Changing a minibinder against FliJ

The target is the bacterial flagellar protein FliJ.

Target sequence: MTQSKRAFRLETVLQLAREKTEQASREVGRLQHHREAADQQLATLANYRNNYRAQLQATGGAGVDVARLRNHAAFIDRLGLAEQQQRGTVQALERRLADTRAAWLERQRYEQSLDVLKARHHAAQRMEQQRREQRENDEHAMKLHRAAHANDNSKAATAASSTTSFEADH

Starting binder: MTPEEAFELVRYLLRNPGEITPEILQELRRSMAPDDFADALADLAIAYSFASGRPADEVYAAFLRDAYRGAS

Predicted starting complex, target first:
């Protein structure tokens, strides 16, 4: 296993980058869920307020109790305040979500840049291996050529092998 | 209890709406000025609605009945 000279030197950095990208992706998903839930609560509050106001209008009339009017007015008011606060929560989650998505994209770009470097490293390794194999083949062929020339003086005494080696004179 | 103690109890119950009981609502009604109690009751019903998933208007109607039970 000859791997220390062939190892991609930034492999640990790449694996950490992949982990950070996954972590950012999970955070985006978590914030999306929270924003959706906050949206649903906002819609629910608006519905409660509208329905309650409509119910009070339908029962408006003689015999109005001041204490009950106070309680009903307070409830409508406090629903409005809760709705306003929930709008703020949704807006804050939307801003955090935008920031978190931007951070996730930055992580992806960094990871991609490391992937390119790894691909270049492997391509360089293959080219170096091909050059080494070509040199070994050339050297082997040269040894066969020298052996054939060394045997030329004795070829008159023995039949050549059935090889079709260079018969430039023969 | 004093009005100040009642406000502190309301703050606690807003964080712990599952601990709201009819007896507590009756004590808050007796301990707070009418406008302050009206606001507190509404806030408590909204907090309970978020925690329980029950519609806020249903919770509010129930809390009104509980707070004024036996008031006459």
């Amino acid at each position: 296993m000859t791997q220390s000279k062939r190892a991609f030197r930034l492999e640990t950095v790449l694996q950490l980058a992949r982990e950070k990208t996954e972590q950012a992706s999970r955070e985006v998903g978590r914030l999306q869920h929270h924003r959706e839930a906050a949206d649903q609560q906002l819609a629910t509050l608006a519905n409660y307020r509208n329905n309650y106001r409509a119910q009070l209008q339908a029962t408006g009339g003689a015999g109005v109790d001041v204490a009950r009017l106070r309680n009903h007015a307070a409830f409508i008011d406090r629903l409005g305040l809760a709705e306003q606060q929930q709008r703020g929560t949704v807006q804050a989650l939307e801003r955090r979500l935008a920031d978190t998505r931007a951070a996730w994209l930055e992580r992806q770009r960094y990871e991609q840049s490391l992937d390119v470097l790894k691909a270049r490293h492997h391509a360089a390794q293959r080219m170096e291996q091909q050059r080494r194999e070509q040199r070994e083949n050339d050297e082997h062929a040269m040894k066969l050529h020298r052996a054939a020339h060394a045997n030329d003086n004795s070829k008159a005494a023995t039949a050549a092998s059935s090889t079709t080696s260079f018969e430039a004179d023969h | 209890m004093t009005p100040e103690e009642a406000f502190e109890l309301v703050r606690y119950l807003l964080r712990n709406p599952g601990e709201i009981t009819p007896e507590i609502l009756q004590e808050l009604r007796r301990s707070m000025a009418p406008d302050d109690f009206a606001d507190a009751l509404a806030d408590l019903a909204i907090a309970y609605s978020f925690a329980s998933g029950r519609p806020a208007d249903e919770v509010y109607a129930a809390f009104l009945r509980d707070a004024y039970r036996g008031a006459s």

Every structure and binding outcome here is a computational prediction, not a measurement.

What happens to binding with proline in place of the binder's Ala42 and tyrosine in place of Asp43?

Prediction: It gets much weaker, and no reliable complex emerges. In the starting design, both sit on the third helix, Ala42 against the target's Phe75 and Arg78, and Asp43 in a salt bridge with Arg78. Proline may distort the helix, and tyrosine lacks the charge.

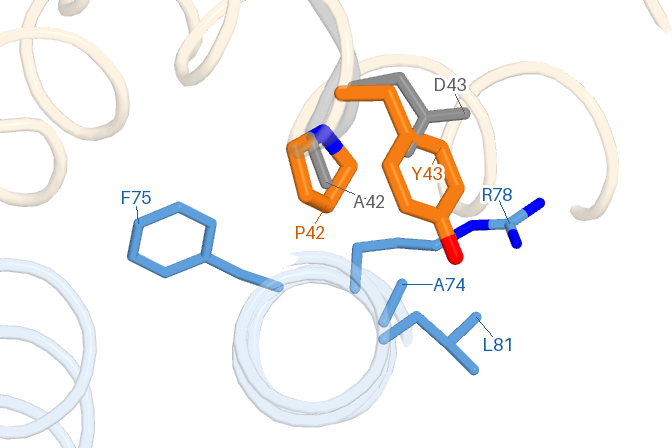
Pro42 and Tyr43 laid onto the earlier pose near Phe75 and Arg78, with old side chains gray, new ones orange and target residues blue. These views use one predicted model apiece and draw its polar contacts as dashes; a bond that most other predictions lack is treated as absent in the text.

Is a variant with asparagine in place of Asp35 and alanine in place of Asp43 worse than the best design so far?

Prediction: Yes, far worse, with no dependable pose. These aspartates pair with the target's Arg70 and Arg78, respectively, so losing both charges probably removes important anchors.

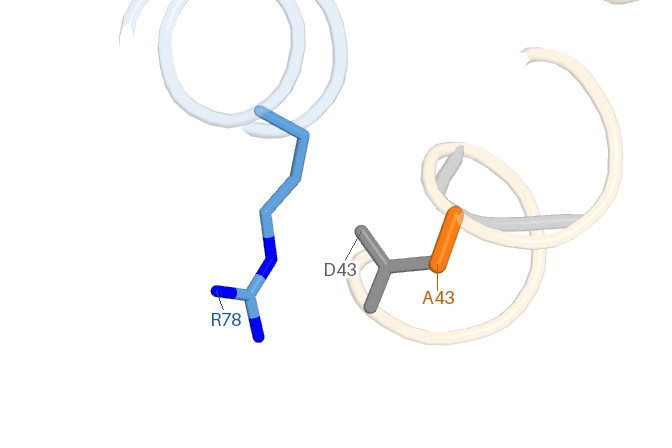
Ala43 laid onto the earlier pose beside the target's Arg78.

Do serine in place of Asp39 and glutamine in place of Ala42 make a stronger binder?

Prediction: No, a much weaker one, whose placement is uncertain. Serine gives up Asp39's salt bridge to the target's Arg78, while glutamine may crowd the space by Phe75.

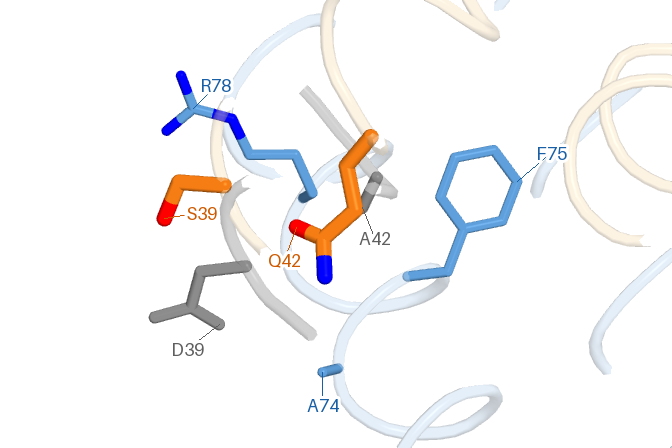
Ser39 and Gln42 with the target's Ala74, Phe75 and Arg78.

With valine in place of Ile46 and glycine in place of Ala56, is the target bound less or more avidly?

Prediction: Less avidly, and the pose is unclear. Ile46 meets the target's Phe75, Arg78 and Leu79, while Ala56, on the binder's fourth helix, meets the target's Tyr48. Shrinking both probably leaves hydrophobic surface uncovered.

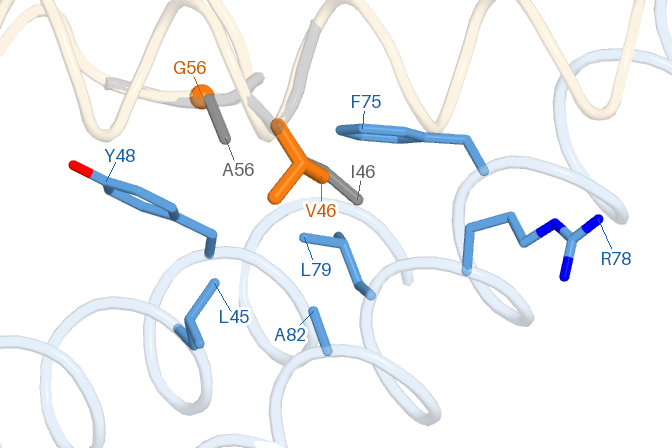
Val46 and Gly56 laid onto the earlier pose near the target's Tyr48, Phe75 and Leu79.

Should aspartate in place of Ala42 count as a gain in binding?

Prediction: No, it is a large loss, leaving no trustworthy complex. Although the target's Arg78 is close, the snug site against Phe75 seems unable to take a larger, charged group.

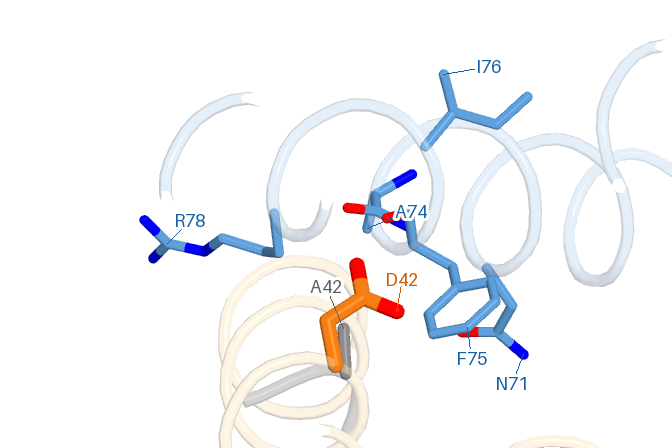
Asp42 laid onto the earlier pose by the target's Phe75 and Arg78.

What happens if we go with asparagine in place of Asp57?

Prediction: Binding gets weaker, and the pose becomes doubtful. This fourth-helix aspartate only grazes the target's Tyr48, Tyr52, Gln55 and Phe75, so its contacts do not explain the loss.

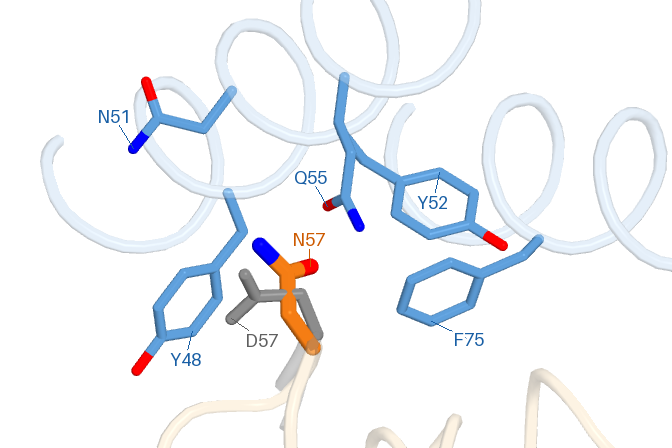
Asn57 near the target's Tyr48, Tyr52 and Gln55.

Is binding worse with tryptophan in place of Phe50 and glycine in place of Ala56?

Prediction: Yes, much worse, with no settled pose. Phe50 lies against the target's Gln41 and Leu45, where tryptophan may be too bulky. Glycine also removes the side chain touching Tyr48 and could loosen its own helix.

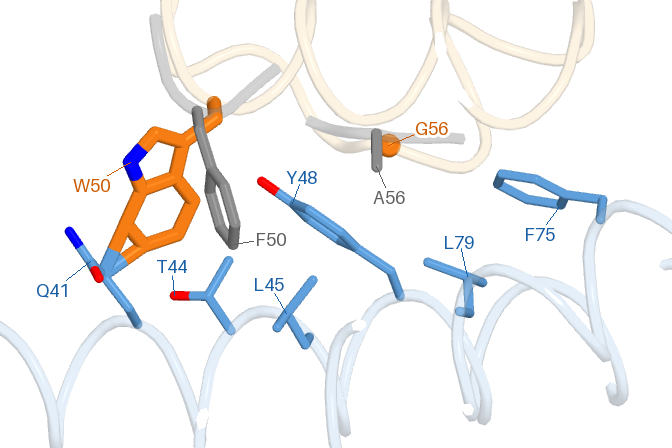
Trp50 and Gly56 with the target's Gln41, Leu45 and Tyr48.

Does methionine in place of Ala56 make a stronger binder?

Prediction: Yes, stronger, and this becomes the best design so far. Alanine touches only the target's Tyr48, whereas methionine also reaches Leu45 and Phe75 and forms a backbone hydrogen bond to Tyr48. Its flexible, nonpolar chain appears to fill spare room, outweighing small contact losses at binder Asp43 and Pro55.

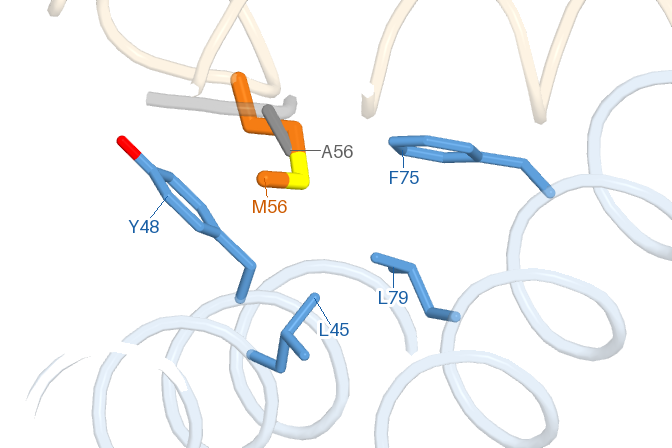
Met56 among the target's Leu45, Tyr48, Phe75 and Leu79.

Does the Met56 design bind less or more avidly with threonine in place of Asp39 and valine in place of Ala42?

Prediction: Far less avidly, without a credible pose. Threonine drops a salt bridge to the target's Arg78, and valine, though nonpolar, may be too wide beside Phe75. Both branched residues also suit helices less well.

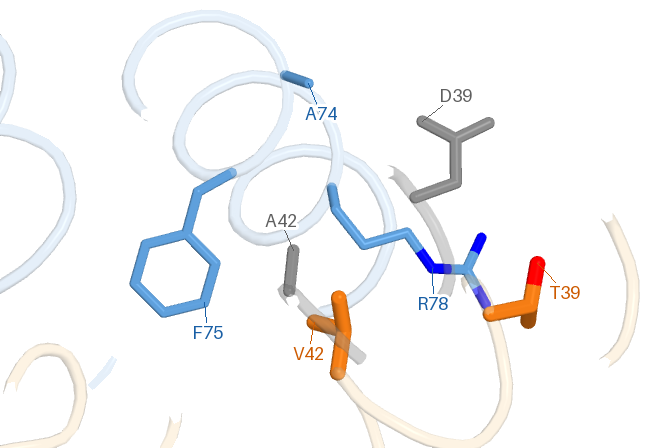
Thr39 and Val42 facing the target's Phe75 and Arg78.

Is glutamate in place of Asp43 a gain-of-binding change?

Prediction: No, it loses a great deal. Glutamate keeps the salt bridge and lies more closely along the target's Arg78, but binder Phe50, Met56 and Tyr68 lose packing with Thr44, Phe75 and Asn71, respectively. The longer chain may shift the binder, though these contacts hardly explain so large a drop.

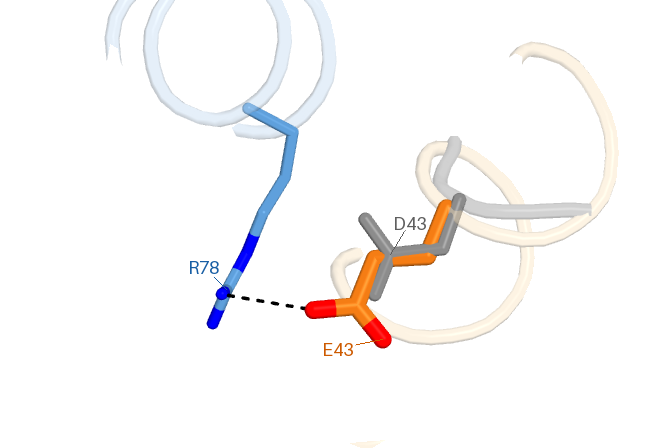
Glu43 beside the target's Arg78.

What becomes of binding with glutamine in place of Tyr68?

Prediction: It weakens. Tyrosine, on the fourth helix, rests against the target's Asn71 and hydrogen-bonds to it, while glutamine only brushes it. Binder Ala38 also loses touch with Asn71, suggesting that the ring helps seat this edge.

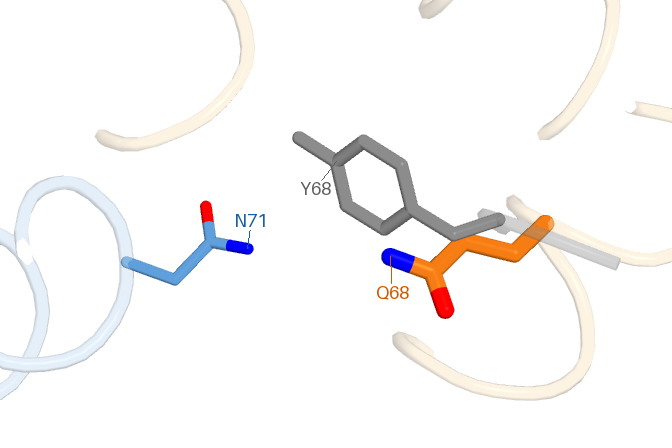
Gln68 near the target's Asn71.

Is the variant with glutamate in place of Asp39 and tyrosine in place of Ala42 worse than the best design so far?

Prediction: Yes, far worse, and its position is unresolved. Glutamate retains the charge facing the target's Arg78, so the likelier cause is a large ring where only a methyl group sat against Phe75.

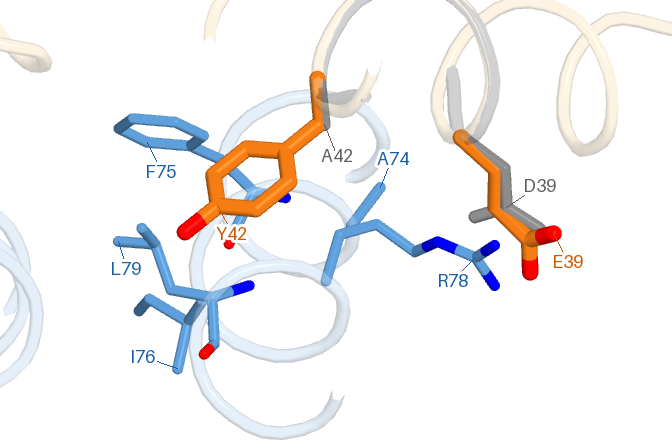
Glu39 and Tyr42 laid onto the earlier pose near the target's Phe75 and Arg78.

Do leucine in place of Ala38 and arginine in place of Asp57 give a stronger binder?

Prediction: No, a far weaker one, with no convincing pose. Leucine may overfill alanine's spot against the target's Arg70 and Asn71, while arginine reverses a charge at the fringe of Tyr48. This step cannot separate the two.

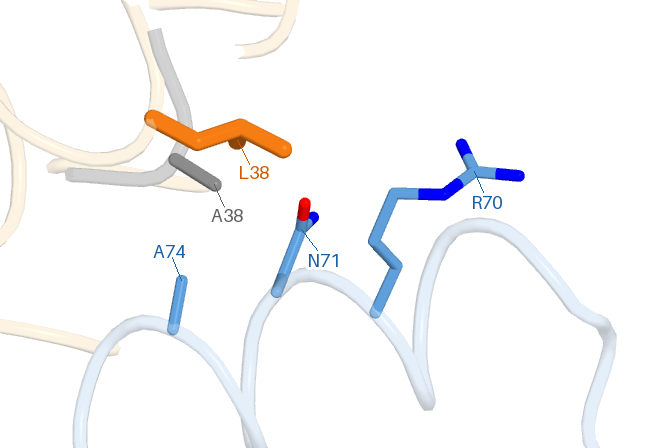
Leu38 with the target's Arg70, Asn71 and Ala74.

With phenylalanine in place of Pro34, is binding less or more avid?

Prediction: About equally avid, and the change is not kept. The ring preserves proline's contact with the target's Arg70 and adds Ala67. Losses elsewhere, including binder Tyr68's hydrogen bond to Asn71, may offset that.

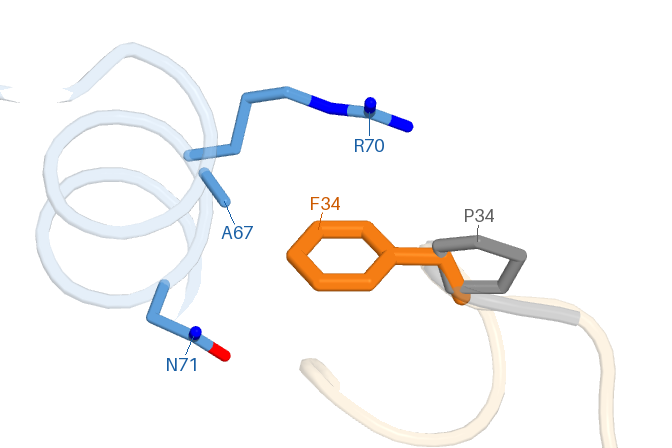
Phe34 by the target's Ala67 and Arg70.

Should valine in place of the binder's Ala45, with histidine in place of Tyr60, count as a gain in binding?

Prediction: Yes, and both join Met56 in the best design so far. Valine reaches the target's Phe75, where alanine had no steady contact. Histidine keeps tyrosine's contacts with the target's Tyr52 and Phe75, gives up Asn71, and hydrogen-bonds to Tyr52 instead. Either change could drive the gain, which comes even though binder Asp39 loses its salt bridge and Met56 its contact with the target's Leu45.

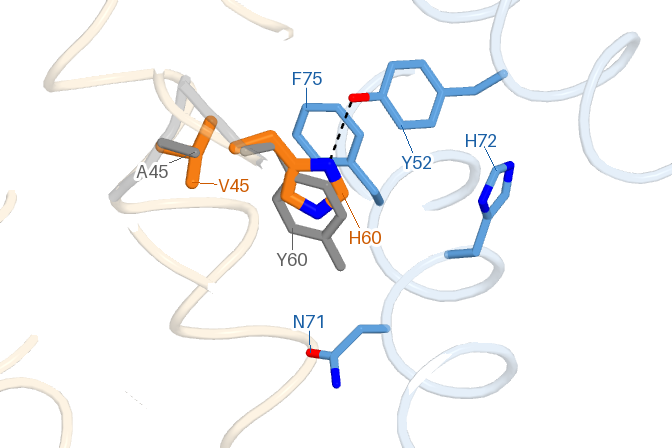
Val45 and His60 near the target's Tyr52, Asn71 and Phe75.

What happens to binding with glutamate in place of Asp39?

Prediction: It is roughly unchanged, so aspartate stays. Glutamate restores the salt bridge to the target's Arg78 but also approaches its negatively charged Asp77, and the effects may cancel.

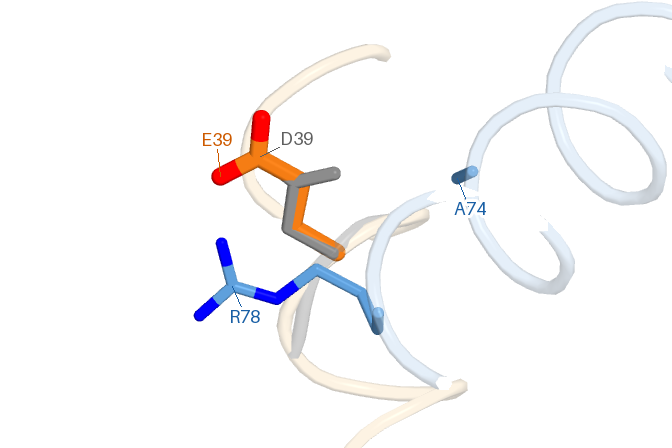
Glu39 with the target's Ala74 and Arg78.

Which design is best overall?

Prediction: The one carrying Val45, Met56 and His60, which is expected to bind far better than the start and has a confidently modelled interface.

Final binder: MTPEEAFELVRYLLRNPGEITPEILQELRRSMAPDDFADALADLVIAYSFASGRPMDEVHAAFLRDAYRGAS

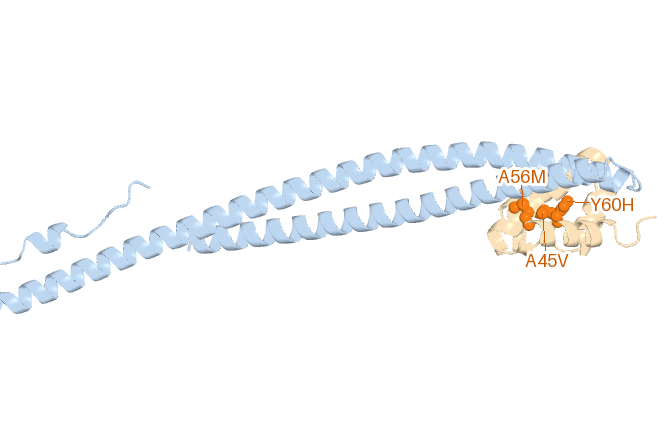
The final complex, with the target pale blue, the binder pale orange and the changed side chains as orange spheres.

What does this target want from a binder?

The predictions favor nonpolar cover over the target's Phe75, Leu79, Tyr48 and Leu45, supplied by binder Val45, Ile46, Phe50 and Met56. They favor aspartates at binder positions 35 and 43, opposite the target's Arg70 and Arg78, and hydrogen-bonding rings at 60 and 68, facing its Tyr52 and Asn71. Position 39 accepts either acid, and 34 either proline or phenylalanine.

They favor keeping Asp57 and a small alanine at 42, and probably at 38. Avoid lengthening Asp43 or exchanging Tyr68 for glutamine. Glycine at 56, valine at 46 and tryptophan at 50 also look unfavorable, though each appears only alongside another change.